Substitutions in a nanobody against an Oscillospiraceae DUF3343 domain-containing protein

Target sequence: MWKRTEKCVVAFSTTFAAMAMEAACRAAGLPGRIIPLPRSISAGCGLCWAGPAESREAIEELVIKKHLDVDGIYAMIL

Starting nanobody (VHH), the initial reference: QVQLQESGGGLVQAGGSLRLSCAASGSIFSILAMGWYRQAPGKEREFVAGIFSNGSTDYADSVKGRFTISRDNDTVYLQMNSLKPEDTAVYYCAAWVVLRDGYYNLRRYWGQGTQVTVSS

The predicted pose of the binder on its target:
Amino acid sequence: MWKRTEKCVVAFSTTFAAMAMEAACRAAGLPGRIIPLPRSISAGCGLCWAGPAESREAIEELVIKKHLDVDGIYAMIL
Amino acid sequence: QVQLQESGGGLVQAGGSLRLSCAASGSIFSILAMGWYRQAPGKEREFVAGIFSNGSTDYADSVKGRFTISRDNDTVYLQMNSLKPEDTAVYYCAAWVVLRDGYYNLRRYWGQGTQVTVSS
């Protein structure tokens, strides 16, 4: 049986913001990927970034310092 | 719910000073960062200054050396010195807030803005 783990999930206002996030994470060497937005999150576009829970602090810093157009950052089991 | 309330705007002559403040209230667990943005008529909103919970600060190049951001609990201040007519704008407070919602989600909030007018 597949076990789900806690992830750091970033929701975006636009697809452009999602792509900007992916580029920023790749450049910073932060693990994760763009996935379809989980149904439990109500946000502006249907995509989100999902990475390991332990990356949350680095993700928060990246989003805030780079002024990425992000609606929120969530902890969820995926 | 989280609300940000700005104050301290007004009319000032070039070379003068103003101090803006912004208080956050509501269902707040913690605030990771607070800051100021501004928007002049016909222009896009731009970053001015920010302060993180660890005390580190960041400034737009156009205000470095003239503006100082500081924070006391859930209130952020912007000391604006040597003001120029180009600083005229509506100043908006922003905050990245961890909510007291059982899930501790991080959300970004905006204030309604306060007008700063610098006359020559």

The site spanned the target's helical Arg56, Glu60, Val63, Ile64 and Lys65, a loop from His67 to Val70, and a strand from Asp71 to Ala75. Numbering is sequential along each chain, with no antibody scheme. All structures and outcomes here were computed rather than measured, so real binding may differ.

Each candidate was compared with the reference, the best design up to that point. Substituted residues are always the binder's.

The first candidate was Asn105→Arg/Arg108→Thr, both in CDR3. Asn105 had rested against the target's Tyr74, and Arg108 had formed a salt bridge with its Asp69. Predicted binding was weaker. No reliable bound arrangement emerged; losing the salt bridge may have mattered, but the substitutions could not be judged separately.

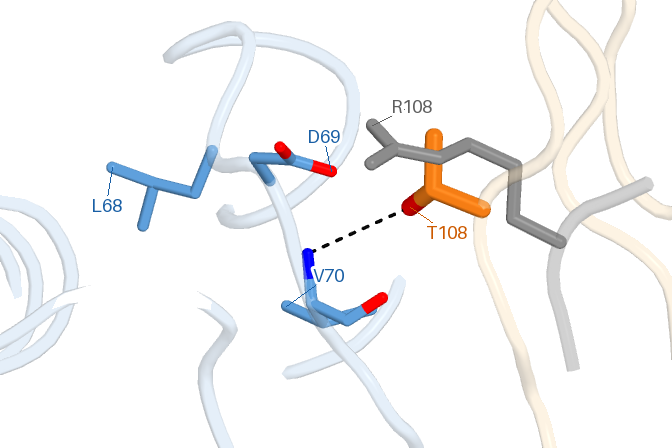
Arg108→Thr near Leu68, Asp69 and Val70, with the old side chain gray, the new one orange and target residues blue. Each close-up shows one of several predicted models, with close polar atoms joined by dashes; the text follows the consensus of the predictions, so the two can differ.

Phe52→Ala/Arg108→Ser changed that same arginine and a CDR2 ring that lay against the target's Ile64 and Lys65. Computed binding went down. The binder's placement was again uncertain, perhaps because such small side chains could replace neither the ring's surface nor the arginine's charge.

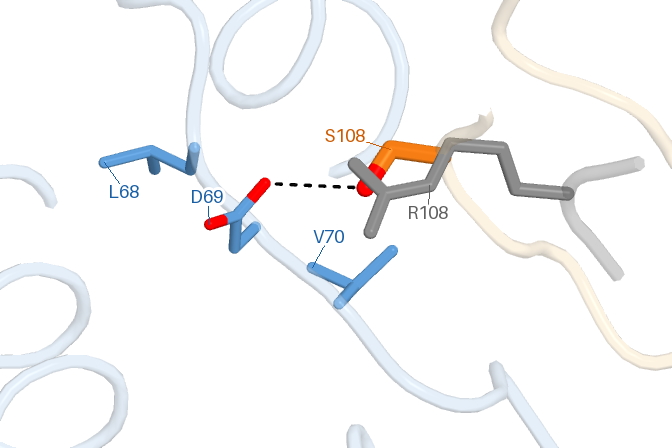
Arg108→Ser with the target's Leu68, Asp69 and Val70.

Val98→Arg/Arg100→Pro altered CDR3 residues that had no consistent contact with the target. Predicted affinity increased greatly, and this became the reference. Arg98 formed a salt bridge with the target's Glu60, despite lying near the positive Arg56. The binder's Tyr103 met the target's Ala75, while its Leu32 left Glu60. The new charge pair was a plausible cause, though Pro100, still without steady contact, may have helped by stiffening the loop.

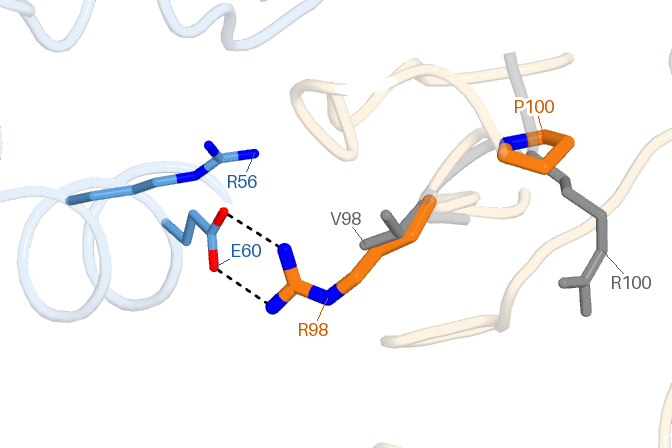
Val98→Arg/Arg100→Pro with the target's Arg56 and Glu60.

Next came Trp96→Tyr/Arg108→Asn. Trp96, in CDR3, had covered the target's hydrophobic Val63, Ile64 and Val70. Arg108 by then paired with the target's Asp69 and Asp71 and hydrogen-bonded to the backbone at Val70 and Asp71. The candidate ranked far lower. It had no dependable pose, possibly because hydrophobic coverage and charge pairing were reduced together.

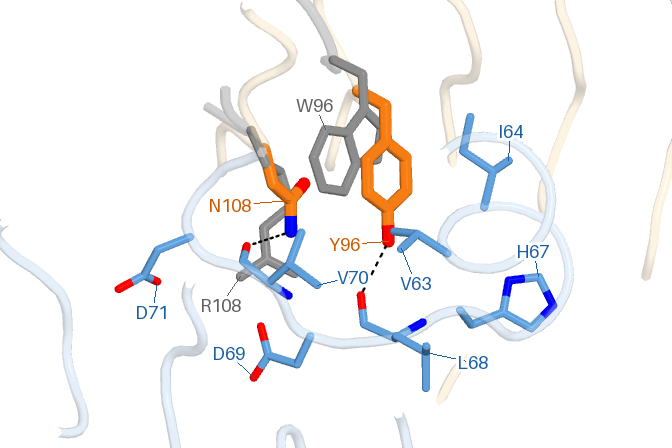
Trp96→Tyr/Arg108→Asn with target residues including Val63, Ile64, Asp69 and Val70.

Arg107→Met replaced a CDR3 residue that had both hydrogen-bonded to and leaned on the target's Tyr74. This was a better predicted binder and was carried forward. Met107 lay across Gly72 and Tyr74, and the neighboring Arg108 added packing against the target's Asp69. A flexible, nonpolar chain probably suited the surface formed by a glycine and an aromatic ring better than a charged one.

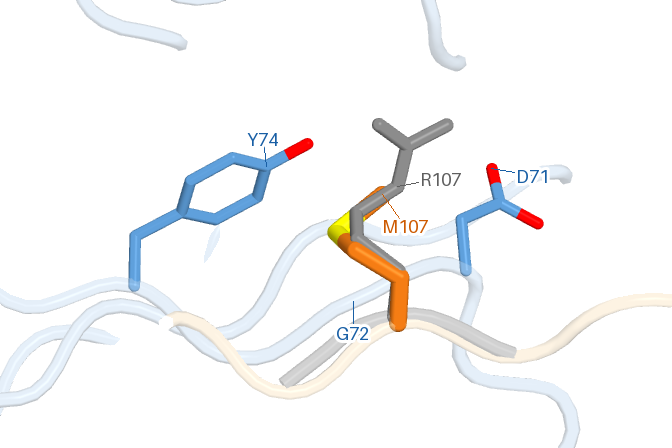
Arg107→Met beside the target's Asp71, Gly72 and Tyr74.

Trp96→Val changed only the residue covering the target's Val63, Ile64 and Val70. Computed binding fell sharply. No trustworthy complex was obtained, suggesting that hydrophobicity alone was insufficient and the patch needed the breadth of tryptophan.

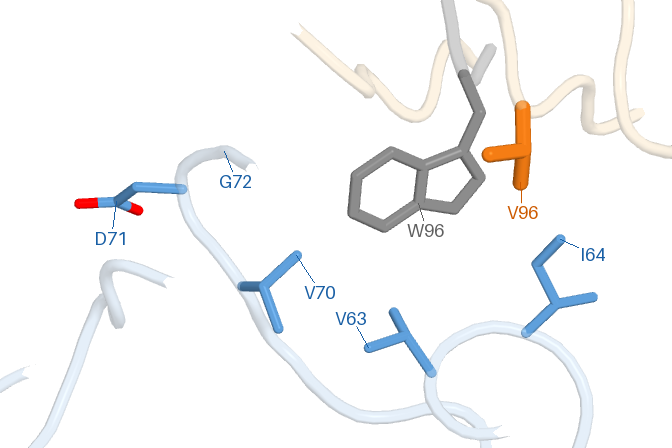
Trp96→Val with target residues including Val63, Ile64 and Val70.

In Phe52→Tyr/Leu106→Tyr, the phenylalanine had touched the target's Ile64 and Lys65. Leu106, in CDR3, had nestled against the target's Glu60 and Ile73, with a main-chain hydrogen bond to Ile73. Predicted binding was much weaker. Tyr52 kept only Ile64, Tyr106 kept only the main-chain bond, and Trp96 lost Val63 and Val70. A bulkier side chain may have pried the hydrophobic center apart.

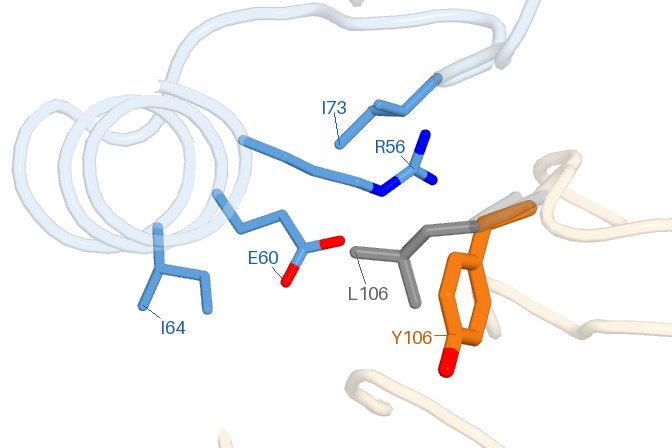
Leu106→Tyr among the target's Arg56, Glu60, Ile64 and Ile73.

Ala33→Asn/Thr57→Ile involved a CDR1 alanine that just grazed the target's Ile64 and a CDR2 threonine with no lasting contact. The candidate ranked higher and became the reference. Asn33 packed against Ile64, and the framework's Tyr37 gained a hydrogen bond to the target's His67. The longer Asn33 may have filled a gap, though a contribution from Ile57, which made no steady contact, could not be excluded.

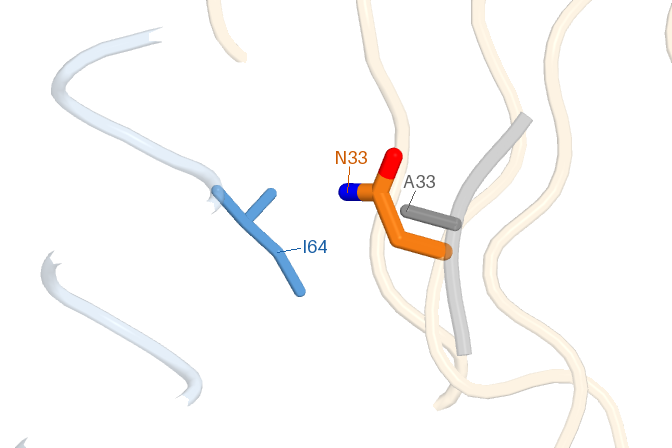
Ala33→Asn beside the target's Ile64.

Leu106→Tyr was then tried alone, replacing the leucine against the target's Glu60 and Ile73. Predicted affinity decreased steeply. The main-chain bond survived, but the side-chain packing vanished, and the binder's Tyr37, Phe52 and Trp96 lost the target's His67, Lys65 and Val63, respectively. New contacts from Tyr103 and Arg108 did not compensate. Tyrosine apparently fitted this space badly enough to disturb its surroundings.

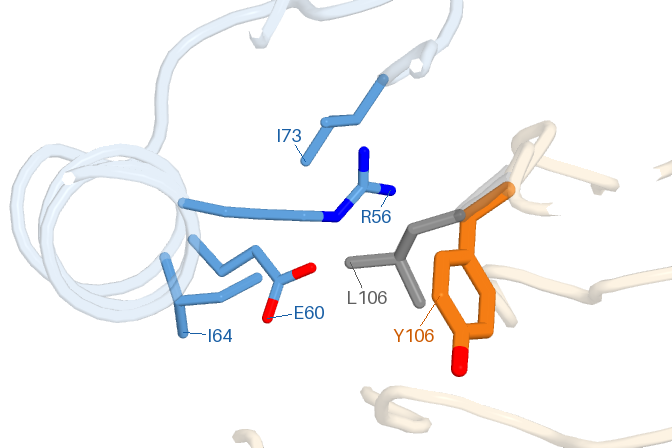
Leu106→Tyr with the target's Arg56, Glu60, Ile64 and Ile73.

Asn33→Asp/Tyr104→Ser changed the asparagine on the target's Ile64 and a CDR3 tyrosine whose backbone hydrogen-bonded to the target's Arg56. The result was a much poorer predicted binder. Ser104 preserved that bond, but Asp33 only brushed Ile64. The binder's Leu32 lost Ile64, and its Arg45 and Asp58 took over from Arg108 and Tyr37 at the target's Asp69 and His67. A charge beside hydrophobic Ile64 may have been costly, as may removing the ring.

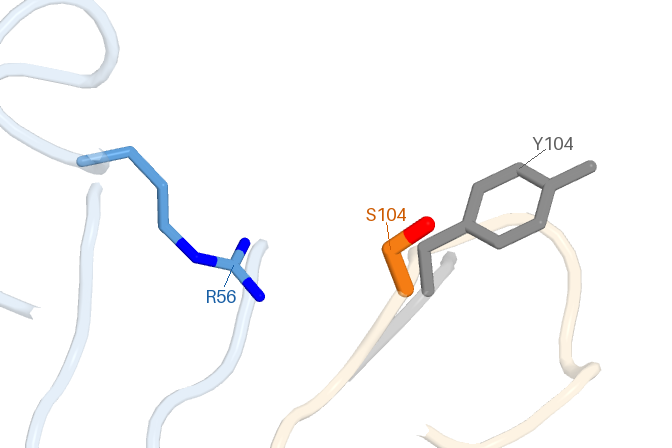
Tyr104→Ser near the target's Arg56.

Trp96→Lys/Tyr104→Gln replaced the tryptophan on the target's Val63, Ile64 and Val70 and the tyrosine bonded to its Arg56. Computed binding dropped a long way. The binder shifted, changing its contacts around the target's His67. Gln104 retained the backbone bond, but of the hydrophobic patch Lys96 reached only Val70. A thin, charged chain was probably an inadequate cover for it.

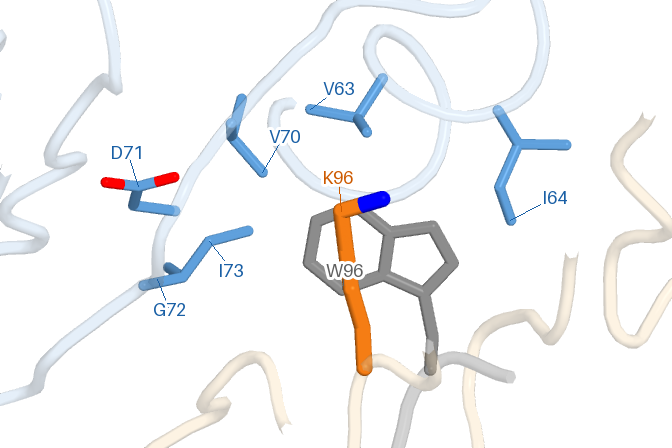
Trp96→Lys with target residues including Val63, Ile64 and Val70.

For Tyr104→Lys/Leu106→Phe, the old residues had engaged the target's Arg56 and its Glu60 and Ile73, respectively. This candidate ranked lower. Both kept their backbone bonds, and Lys104 added a salt bridge to the target's Glu6 and contact with Ala75. However, Phe106 no longer packed against Ile73, and the binder's Arg98 lost its salt bridge with Glu60. Those losses seemingly outweighed the gains.

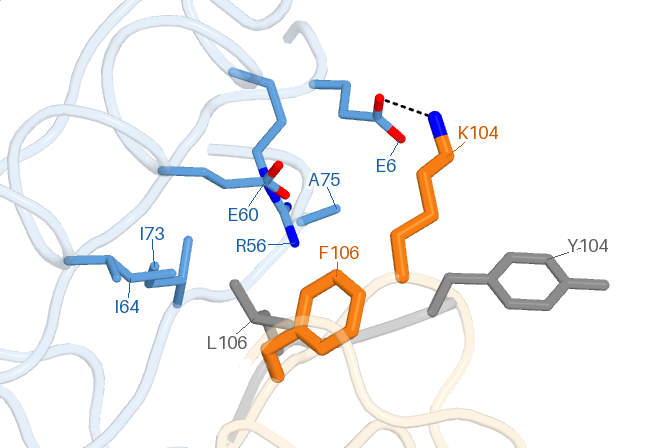
Tyr104→Lys/Leu106→Phe with target residues including Glu6, Arg56, Glu60 and Ile73.

Leu32→Tyr/Leu106→Gln exchanged a CDR1 leucine touching the target's Ile64 and the leucine against Glu60 and Ile73. Predicted binding weakened greatly. The binder could not be placed with confidence. Both substitutions brought polar groups toward hydrophobic surface, and either could have been responsible.

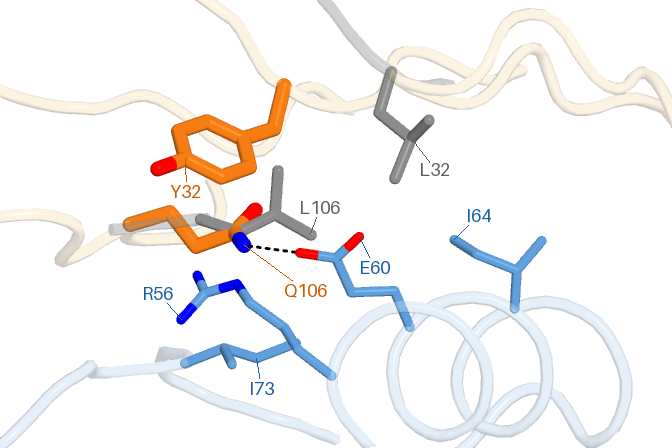
Leu32→Tyr/Leu106→Gln with the target's Arg56, Glu60, Ile64 and Ile73.

Leu32→Phe/Asn33→Arg enlarged adjacent CDR1 residues, both in contact with the target's Ile64. Predicted affinity decreased substantially. Each new residue still touched Ile64, and Arg108 even gained a salt bridge with the target's Asp71, so the contacts did not explain the result.

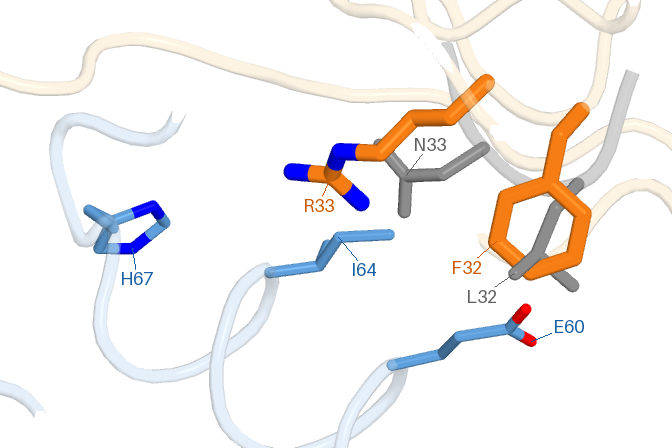
Leu32→Phe/Asn33→Arg near the target's Glu60, Ile64 and His67.

Leu106→Ile swapped the leucine against the target's Glu60 and Ile73 for its isomer. Computed binding went down. Ile106 held on to Glu60 and the main-chain bond but lost the packing against Ile73. With size and hydrophobicity essentially unchanged, branching closer to the backbone was the likely problem.

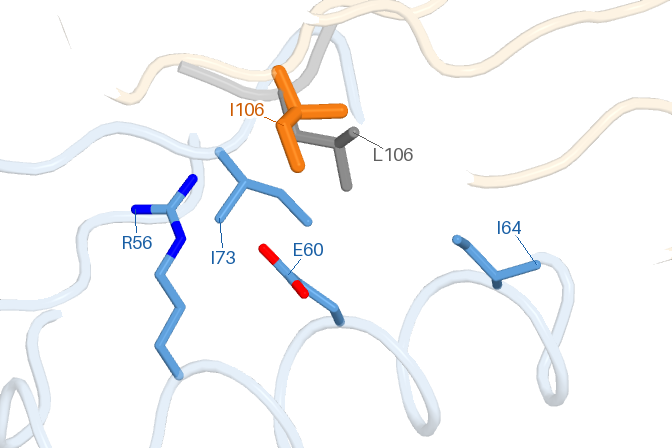
Leu106→Ile with the target's Arg56, Glu60, Ile64 and Ile73.

Leu106→Met/Arg108→Tyr changed that leucine together with the arginine holding the target's Asp69 and the backbone of Val70 and Asp71. It ranked far below the reference. No convincing pose was found. Tyrosine could not supply the salt bridge, and methionine may not have matched leucine's shape, but neither effect was isolated.

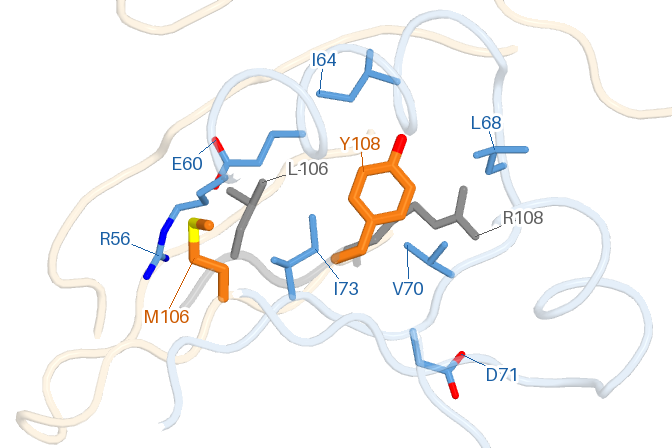
Leu106→Met/Arg108→Tyr with target residues including Glu60, Val70, Asp71 and Ile73.

Phe52→Ile replaced the ring lying on the target's Ile64 and Lys65. This was a poorer predicted binder. Ile52 made no persistent target contact, although the binder's Tyr103 picked up Ala75. The shorter side chain probably could not reach the helix.

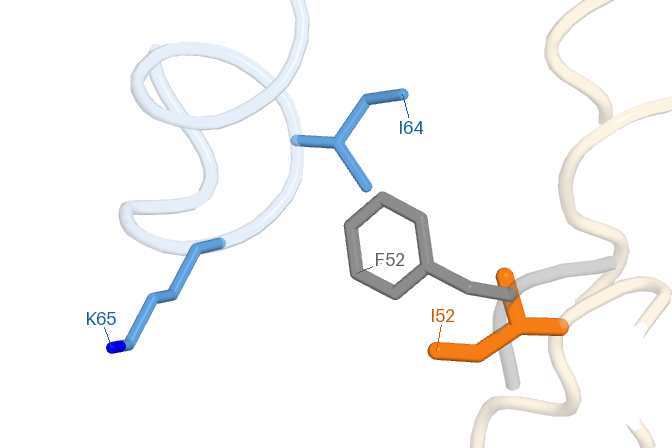
Phe52→Ile near the target's Ile64 and Lys65.

Leu106→Glu put an acid where leucine had packed against the target's Glu60 and Ile73. Predicted binding was far weaker. Glu106 kept the main-chain bond and formed a salt bridge with the target's Arg56, but it sat against the like-charged Glu60 and lost the Ile73 packing. The binder's Tyr37, Phe52 and Met107 also shed contacts. Repulsion and lost hydrophobic contact probably cost more than the salt bridge returned.

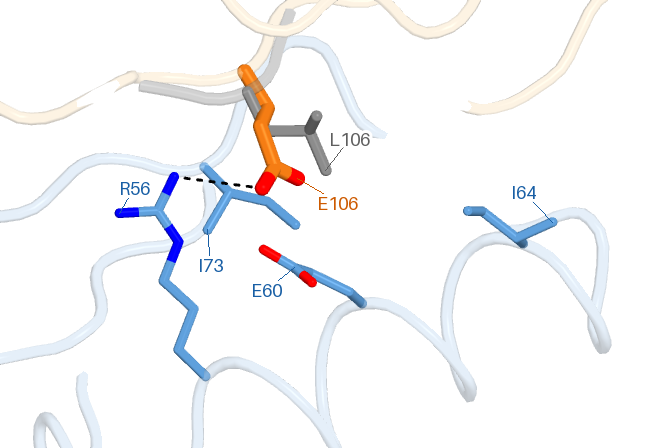
Leu106→Glu among the target's Arg56, Glu60, Ile64 and Ile73.

In Asn105→Asp/Arg108→Leu, the asparagine had touched the target's Tyr74 and hydrogen-bonded to the Ala75 backbone, while the arginine had held Asp69, Val70 and Asp71. Computed binding went down sharply. The pose moved: Asp105 paired with the target's Arg56, Leu108 settled on Val63 and Val70, and the binder's Leu32, Asn33 and Tyr37 lost their hold on Ile64 and His67. The new contacts seemed to come at the expense of the wider fit.

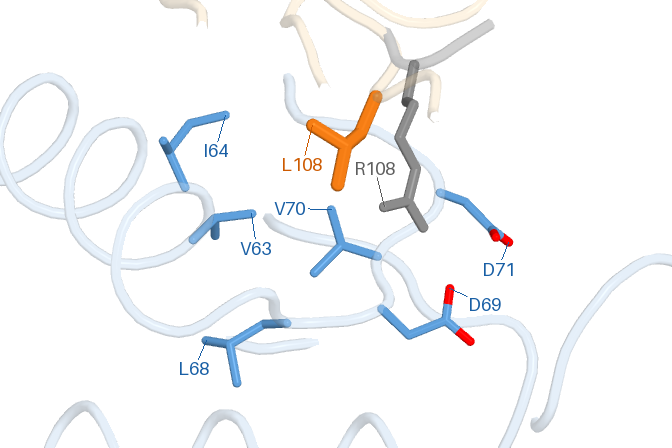
Arg108→Leu with target residues including Val63, Asp69, Val70 and Asp71.

The best design overall carried Ala33→Asn/Thr57→Ile/Val98→Arg/Arg100→Pro/Arg107→Met. It ranked far higher than the starting nanobody, and its interface was predicted with confidence.

Final sequence: QVQLQESGGGLVQAGGSLRLSCAASGSIFSILNMGWYRQAPGKEREFVAGIFSNGSIDYADSVKGRFTISRDNDTVYLQMNSLKPEDTAVYYCAAWVRLPDGYYNLMRYWGQGTQVTVSS

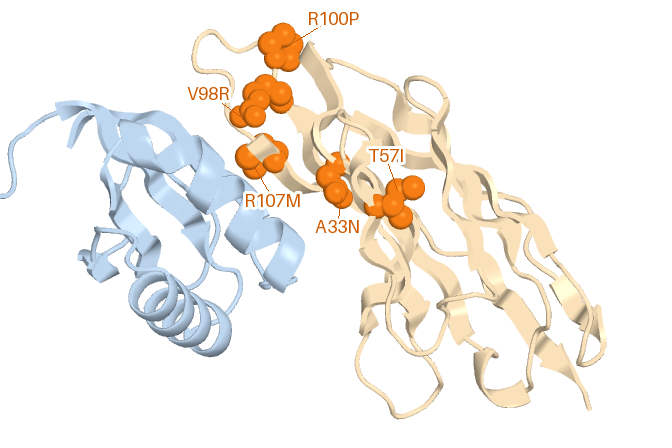
The whole final complex, with the target pale blue, the binder pale orange and side chains that differ from the start as orange spheres.

The predictions favored a closely fitted hydrophobic center. On the binder, that meant a broad tryptophan at 96 over the target's Val63, Ile64 and Val70, leucine at 106 against Glu60 and Ile73, and phenylalanine at 52 reaching Ile64 and Lys65. Each lost predicted affinity when substituted alone. They also favored nonpolar methionine at 107 over the target's Gly72 and Tyr74, beside the backbone bonds joining CDR3 to that strand.

Around this center, the preferred design had arginines at 98 and 108 facing the target's Glu60 and Asp69, modest uncharged residues at 32 and 33 on Ile64, and framework Tyr37 and Phe47 at His67. This evidence was less direct, since those framework residues were never varied and the others changed only in pairs, though every candidate lacking Arg108 ranked lower.

The predictions argued against shrinking the aromatics at 52 and 96, altering the shape or charge of Leu106, removing the charge at 108, and accepting a new salt bridge at the cost of existing packing.